Engineer: A tryptophan on a loop of the target, a DUF4279 domain-containing protein from Paenibacillus, lies against our starting nanobody.

Target: MSLLSGACSLLIRGEGLDKESIDNNLKITHTGYIIKGQSIKHSKITAPKDVWTYEMKFQQDEKPSTVLRNLIMKLIPVKNYLYDDKFEDICIRMYLQSEWAQMYFDLSAAIIKVLAELNIRFEVSILSWGGVQE

Starting nanobody: EVQLVESGGGVVQPGGSLRLSCAASGSISDYQGSAWYRQAPGKQRELVALILWNGFIRSADSVKGRFTISRVNAKDTVYLQMNSLRPEDTALYYCYMAYRNPLELDLYWGQGTLVTVSS

Structure prediction before any mutation:
């Protein structure tokens, strides 16, 4: 098994965000919210901005591309709301966790076209534990 | 910032045992997993054993049957029980823990604890 877990998330950063208004306009209930200045446990760093998050975790044997497709298809009908000037940063983040040093995933041309239409930043975050399969 | 406190290293004869421990000082992010790595002089750091948030465990072939990783979730503490130690197990052992939050993936290394297996 090359992939142990993962998620696709929409992240919106800004100051003075209204989390209920964002939920209502996106028709998506946030899964997490961080307030600017909120202390991160045992850290000198506080959150520099409000952060609204919606995370779709991979289910058993789900392909990353399937979860990404499901997320971006939710956003297409409301894409113009994503360009609101109050949002200082917005991105889609794909998180991948693997036991192995080597891992693979792919995105179809159709998915890439939809990502381009949304015109928001796409990030990949990878945690590899560095195992070597023989 | 999470700090990792390692202990349990030392000098032991071949065939002996040691138990390493690694305690994390809290976190507000999602725990992803912990691992022990080791680095012998002149060699690359290598994965020894891995334990994940959901209980999945994997050990390197070279230590299977001899080393056991475990975690006490309530204490954010990971252990490495090392049995039937061999001279080739001599290395600096590092604890490694991964946490995730909406801002970033947080990765922490311990400072290392030395294990010496000598006759």
């Amino acid at each position: 098994m090359s992939l142990l877990s993962g998620a696709c998330s929409l992240l919106i950063r800004g100051e003075g965000l209204d989390k209920e208004s964002i939920d209502n306009n996106l028709k998506i209930t946030h899964t997490g919210y961080i307030i600017k200045g909120q202390s991160i446990k045992h850290s000198k760093i506080t959150a520099p901005k409000d952060v609204w998050t919606y995370e779709m975790k991979f289910q058993q044997d789900e392909k990353p591309s399937t979860v990404l497709r499901n997320l971006i298809m939710k956003l297409i009908p409301v894409k113009n709301y994503l360009y609101d000037d109050k949002f200082e940063d917005i991105c889609i983040r794909m998180y991948l966790q693997s036991e192995w040093a080597q891992m693979y995933f792919d995105l179809s041309a159709a998915i890439i076209k939809v990502l381009a239409e949304l015109n928001i930043r796409f990030e990949v975050s990878i945690l590899s534990w560095g195992g070597v399969q023989e | 910032e999470v700090q990792l406190v390692e202990s349990g290293g030392g000098v032991v004869q071949p065939g002996g045992s040691l138990r390493l421990s690694c305690a994390a000082s809290g976190s507000i992010s999602d725990y992803q997993g912990s691992a022990w790595y080791r680095q012998a002089p002149g060699k690359q750091r290598e994965l020894v054993a891995l334990i994940l948030w959901n209980g999945f465990i994997r050990s390197a072939d070279s230590v299977k049957g001899r080393f056991t990783i475990s975690r006490v979730n309530a204490k954010d503490t990971v252990y490495l029980q090392m049995n039937s130690l061999r001279p080739e197990d001599t290395a600096l052992y590092y604890c490694y823990m991964a946490y995730r939050n909406p801002l970033e993936l947080d990765l922490y290394w311990g400072q290392g604890t030395l294990v010496t297996v000598s006759s």

What surrounds that tryptophan?

Analyst: Target Trp129 meets the binder's Ala35, Tyr37, Leu50, Leu52, Tyr96 and Ala98, numbered sequentially along each chain. Nearby, target strands present Glu55, Arg93, Tyr95, Gln97 and Leu127, while another loop carries Ile40 through Ile45. All structures and outcomes here are computed, not measured.

Engineer: Is the CDR3 variant with Y96L and R100K an improvement?

Analyst: No, it's predicted to be on par, so the start remains the running best. Leu96 still rests against target Trp129. Lys100, positive like arginine, keeps the salt bridge to target Glu55 and the contact with Tyr95.

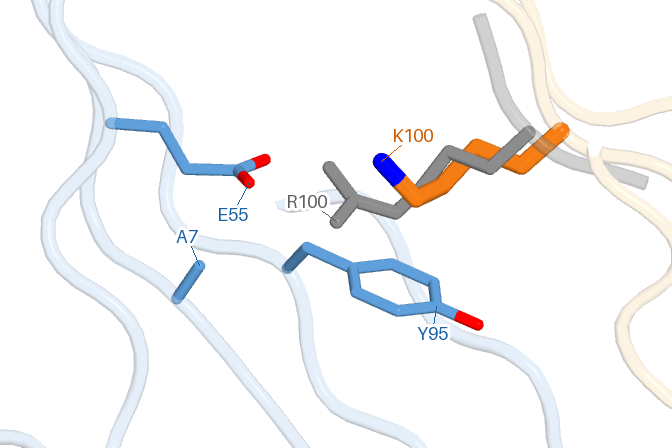
R100K near target Glu55 and Tyr95, with the old side chain gray, the new one orange and target residues blue. Dashes in these pictures mark polar contacts in a single prediction; the discussion ignores those that don't recur across predictions.

Engineer: Any binding benefit from L103I and D106F in CDR3?

Analyst: Yes, a predicted benefit, and both carry forward. Ile103 keeps the backbone hydrogen bond to target Arg93 and adds contact with Leu11 and Ile34. Asp106 has no steady partner, whereas Phe106 reaches target Ile40 and His42. Either edit may help by covering nonpolar surface.

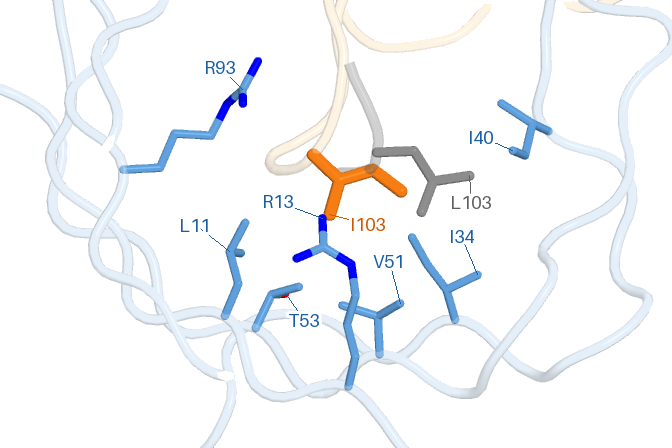
L103I among target Leu11, Ile34 and Arg93.

Engineer: Would Y96D with R100Y, both in CDR3, be a gain or a loss?

Analyst: A predicted gain, and this becomes the running best. Asp96 stays against target Trp129. Tyr100 trades the salt bridge with target Glu55 for a hydrogen bond to Arg93, still touching Tyr95. A neutral ring may suit a spot between opposite charges, though neither edit is isolated.

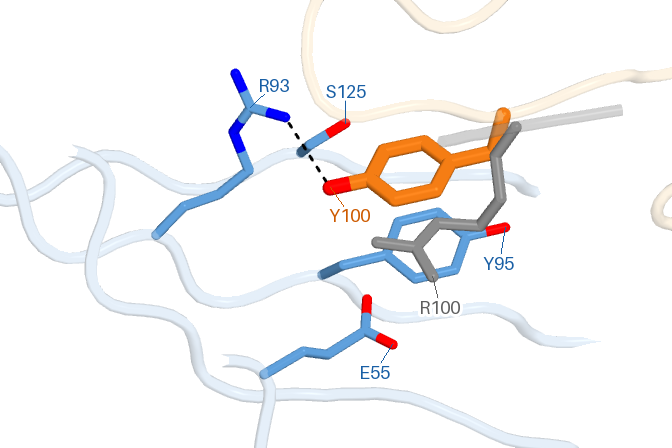
R100Y near target Glu55, Arg93 and Tyr95.

Engineer: Do Y100R and E104Y in CDR3 improve binding?

Analyst: No, predicted binding is far worse. The edits remove Tyr100, which bonds to target Arg93, and Glu104, which has no steady partner. The variant has no reliable placement, so contacts can't explain the drop.

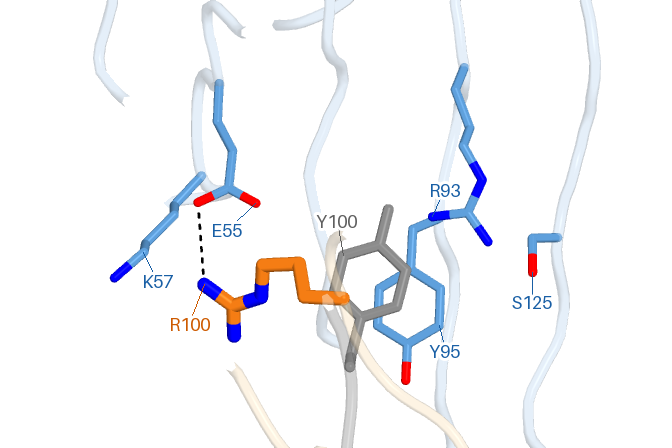
Y100R with target Glu55, Arg93 and Tyr95.

Engineer: Does Y100R help or hurt alongside S34E in CDR1?

Analyst: The pair hurts in the prediction. Binder position 34 only grazes target Trp129 either way. Arg100 recovers the salt bridge to target Glu55, but the tyrosine's bond to Arg93 goes. Both reversions fare poorly, which suggests tyrosine suits this position, although each includes another edit.

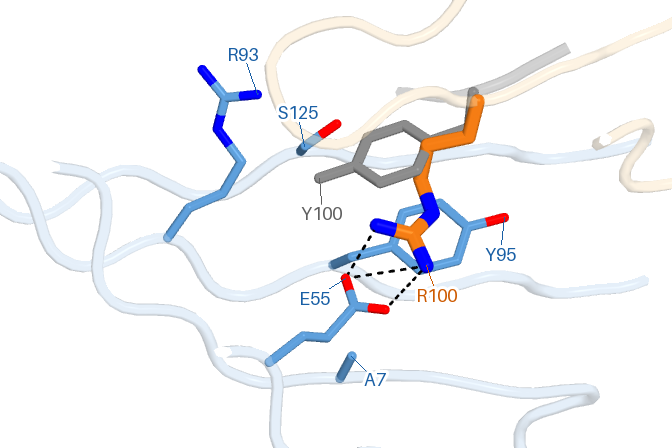
Y100R beside target Glu55, Arg93 and Tyr95.

Engineer: Is Q32Y in CDR1 with L52M in CDR2 an improvement?

Analyst: No, it's a large predicted step backward. Gln32 hydrogen-bonds to target Tyr95 and Gln97, while the bulkier Tyr32 bonds to Glu55 instead. Met52 touches target Gln97 but gives up leucine's hold on Leu4 and Trp129. Either loss could matter.

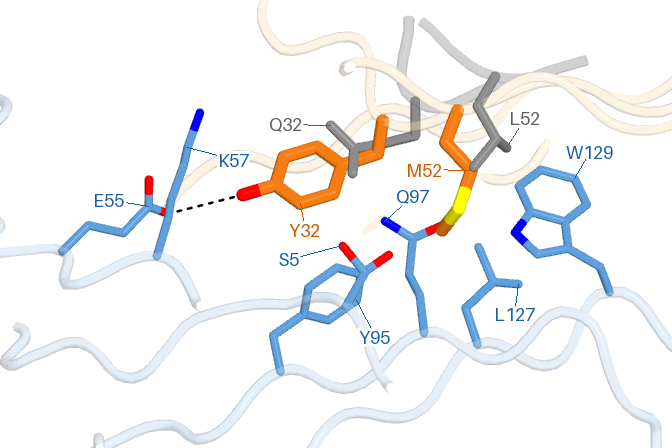
Q32Y and L52M around target Glu55, Tyr95, Gln97 and Trp129.

Engineer: Any benefit from Q32E in CDR1 with E104Y in CDR3?

Analyst: Yes, a computed benefit, and both join the running best. Glu32, shaped like glutamine, keeps the hydrogen bonds to target Tyr95 and Gln97 and adds Ser5. Tyr104 lies against target Ile40 and Ile45, nonpolar partners that glutamate leaves unused. So the earlier drop with E104Y seems to depend on context. Binder Tyr100 also switches its bond from target Arg93 to Glu55.

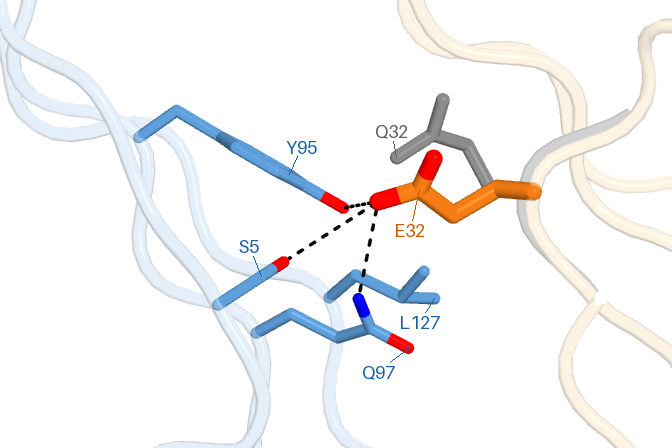
Q32E among target Ser5, Tyr95 and Gln97.

Engineer: Would G33W in CDR1 with Y108R in CDR3 be a gain or a loss?

Analyst: A large predicted loss, with no dependable binding arrangement. Gly33 sits at the edge of target Trp129, where there may be no room for a large ring. Tyr108 leans on target His42 and hydrogen-bonds to its backbone, so replacing it could also be costly.

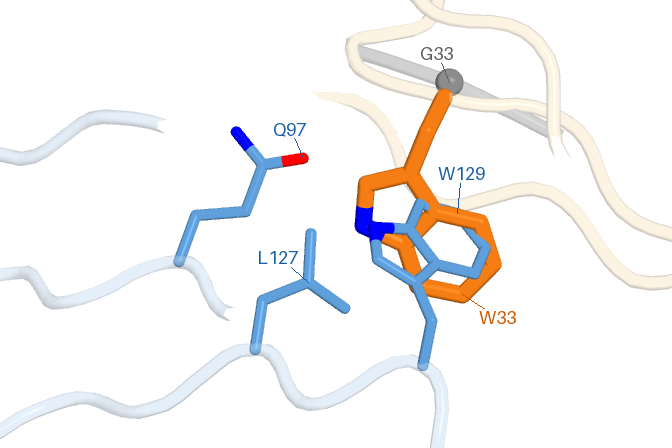
G33W laid onto the earlier design's pose, near target Gln97, Leu127 and Trp129.

Engineer: Do D30H and S34R in CDR1 improve binding?

Analyst: No, modelled binding is worse. Asp30 forms a salt bridge with target Lys41 and a hydrogen bond with His42, whereas His30 only brushes His42. Arg34, like serine, hardly reaches target Trp129. Losing the negative charge is a plausible cause.

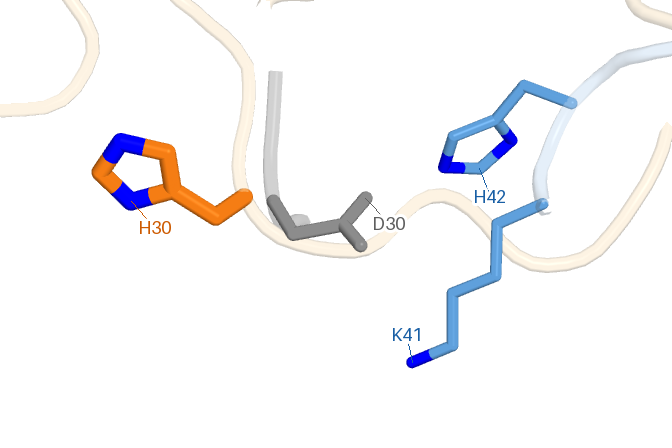
D30H beside target Lys41 and His42.

Engineer: Does S27A in CDR1 with Y104R in CDR3 help or hurt?

Analyst: It's expected to hurt. Binder position 27 stays marginal to target His42. Arg104 finds no steady partner where tyrosine covers target Ile40 and Ile45, probably because a charged side chain suits those isoleucines poorly.

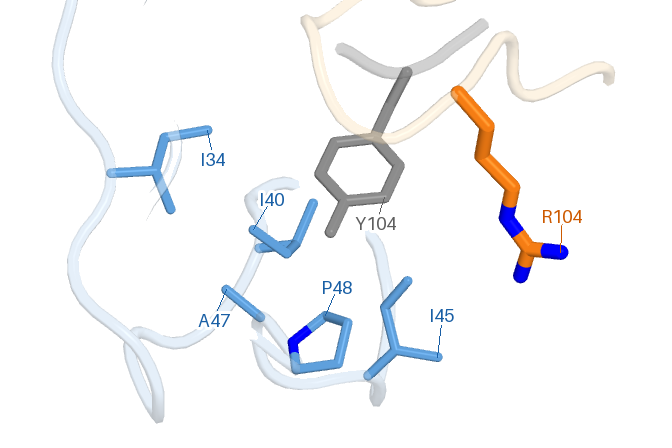
Y104R near target Ile40 and Ile45.

Engineer: Is the CDR3 variant with L105I and F106W an improvement?

Analyst: No, it's on par in the prediction, and neither edit is kept. Ile105 touches target Tyr95 where leucine meets Leu127. Trp106 retains target Ser43 but loses Ile40 and Ile45. New contacts from binder Glu1 to that loop may compensate.

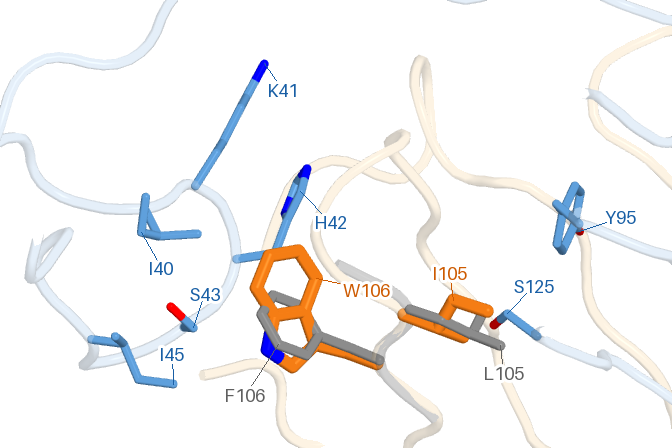
F106W and L105I with target Ile40, Ser43, Ile45 and Tyr95.

Engineer: Any benefit from L52Y in CDR2 with Y108D in CDR3?

Analyst: None. It's a severe predicted liability, and the binder shifts position. Tyr52 keeps target Leu4 and Gln97 but loses Trp129. Asp108 drops tyrosine's contacts with target His42, and binder Asp30 also lets go of that loop. Weakening separate anchors together may explain the size of the drop.

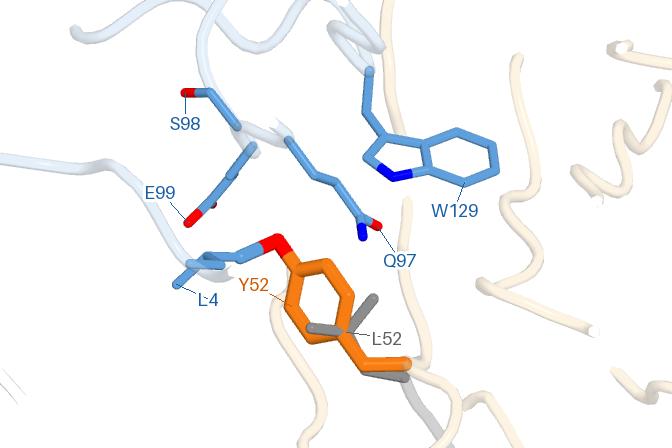
L52Y near target Leu4, Gln97 and Trp129.

Engineer: Would F56E in CDR2 with L107R in CDR3 be a gain or a loss?

Analyst: Neither, as modelled, so the running best stands. Glu56 gives up phenylalanine's contact with target Leu4. Leu107 only skims target Leu127, while the longer Arg107 lies against it and hydrogen-bonds to the Ser128 backbone. The effects may cancel.

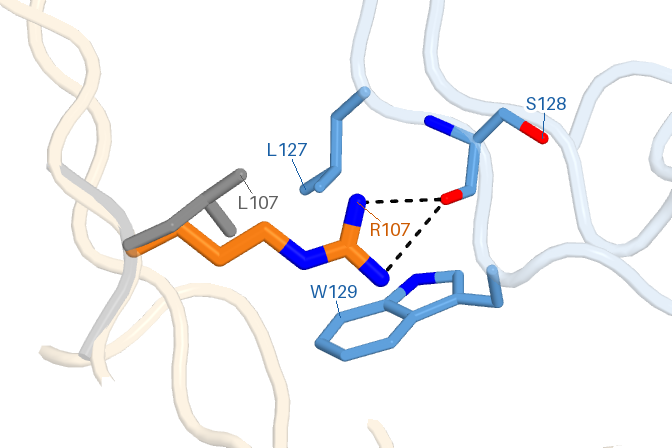
L107R beside target Leu127, Ser128 and Trp129.

Engineer: Do R58G in CDR2 and Y104H in CDR3 improve binding?

Analyst: No, computed binding is much worse. Gly58 has no side chain to continue arginine's salt bridge with target Glu99. The smaller, more polar His104 loses target Ile40 and scarcely reaches Ile45. Both could contribute.

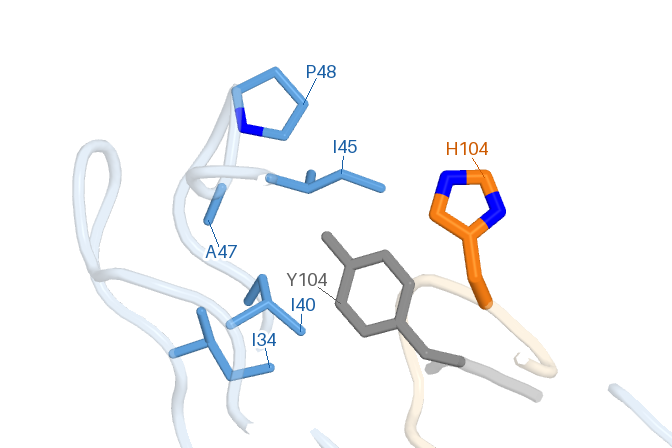
Y104H near target Ile40 and Ile45.

Engineer: Does G33Y in CDR1 with L50I in CDR2 help or hurt?

Analyst: It's predicted to hurt badly, leaving no trustworthy complex to inspect. Before the edits, Leu50 touches target Glu99 and Trp129, and Gly33 borders that tryptophan. Another ring at binder position 33 suggests crowding again, but isoleucine's different branching could also disturb the fit.

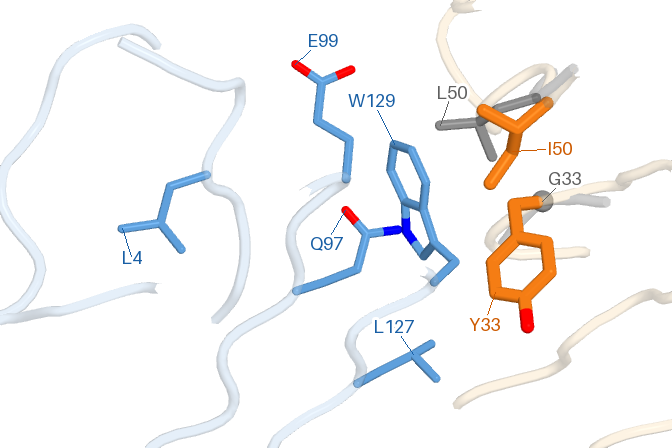
L50I and G33Y around target Glu99, Leu127 and Trp129.

Engineer: Is D30S in CDR1 with L105F in CDR3 an improvement?

Analyst: No, it's a predicted step backward. Ser30 keeps the hydrogen bond to target His42 but loses the salt bridge to Lys41. Phe105 meets target Leu127, as leucine does. Together with the histidine variant, this hints that charge matters at binder position 30.

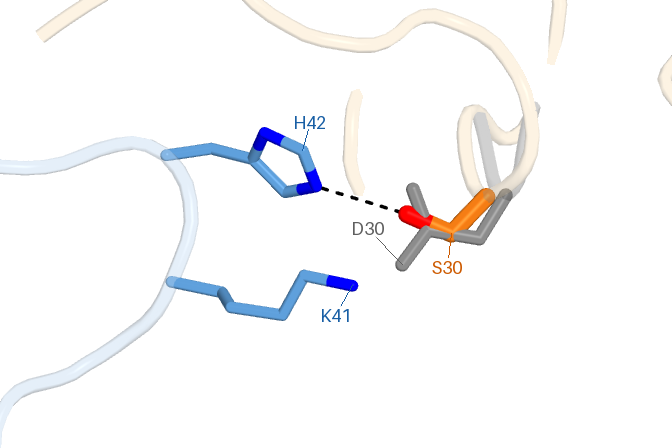
D30S beside target Lys41 and His42.

Engineer: Which design is best overall?

Analyst: The one carrying Q32E, Y96D, R100Y, L103I, E104Y and F106 in place of Asp106 (D106F). Its predicted binding is far better than the start's, and its modelled interface is confident.

Final nanobody: EVQLVESGGGVVQPGGSLRLSCAASGSISDYEGSAWYRQAPGKQRELVALILWNGFIRSADSVKGRFTISRVNAKDTVYLQMNSLRPEDTALYYCDMAYYNPIYLFLYWGQGTLVTVSS

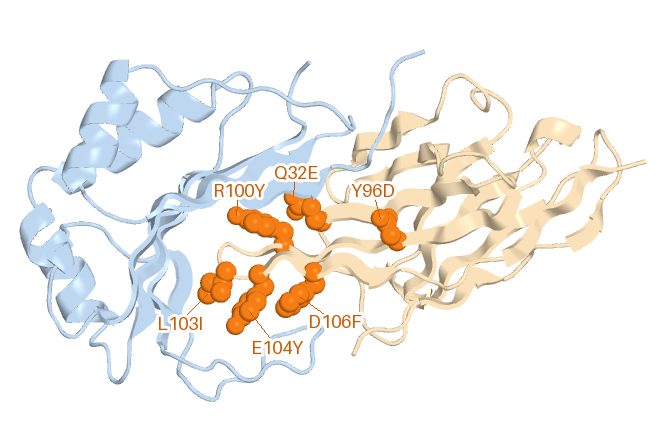
The final complex, with the target pale blue, the binder pale orange and side chains that differ from the start as orange spheres.

Engineer: What does this target want from a binder?

Analyst: The predictions favor enclosing target Trp129 with binder Ala35, Tyr37, Leu50, Leu52 and Ala98, while position 33 stays small. Along the target's strands, they favor binder Glu32 bonding to Ser5, Tyr95 and Gln97, Tyr100 against Tyr95, and nonpolar Ile103 against Ile34 and Val51.

On the target's other loop, they favor aromatic binder residues: Tyr104 and Phe106 over Ile40 and Ile45, and Tyr108 against His42. They also favor complementary charges, with binder Asp30 facing target Lys41 and binder Arg58 facing target Glu99.

Since the edits come in pairs, individual effects remain inferences. Still, the predictions argue against rings at binder positions 32 and 33, replacing Leu52, returning to arginine at 100, putting charges at 104 or 108, or removing those salt bridges.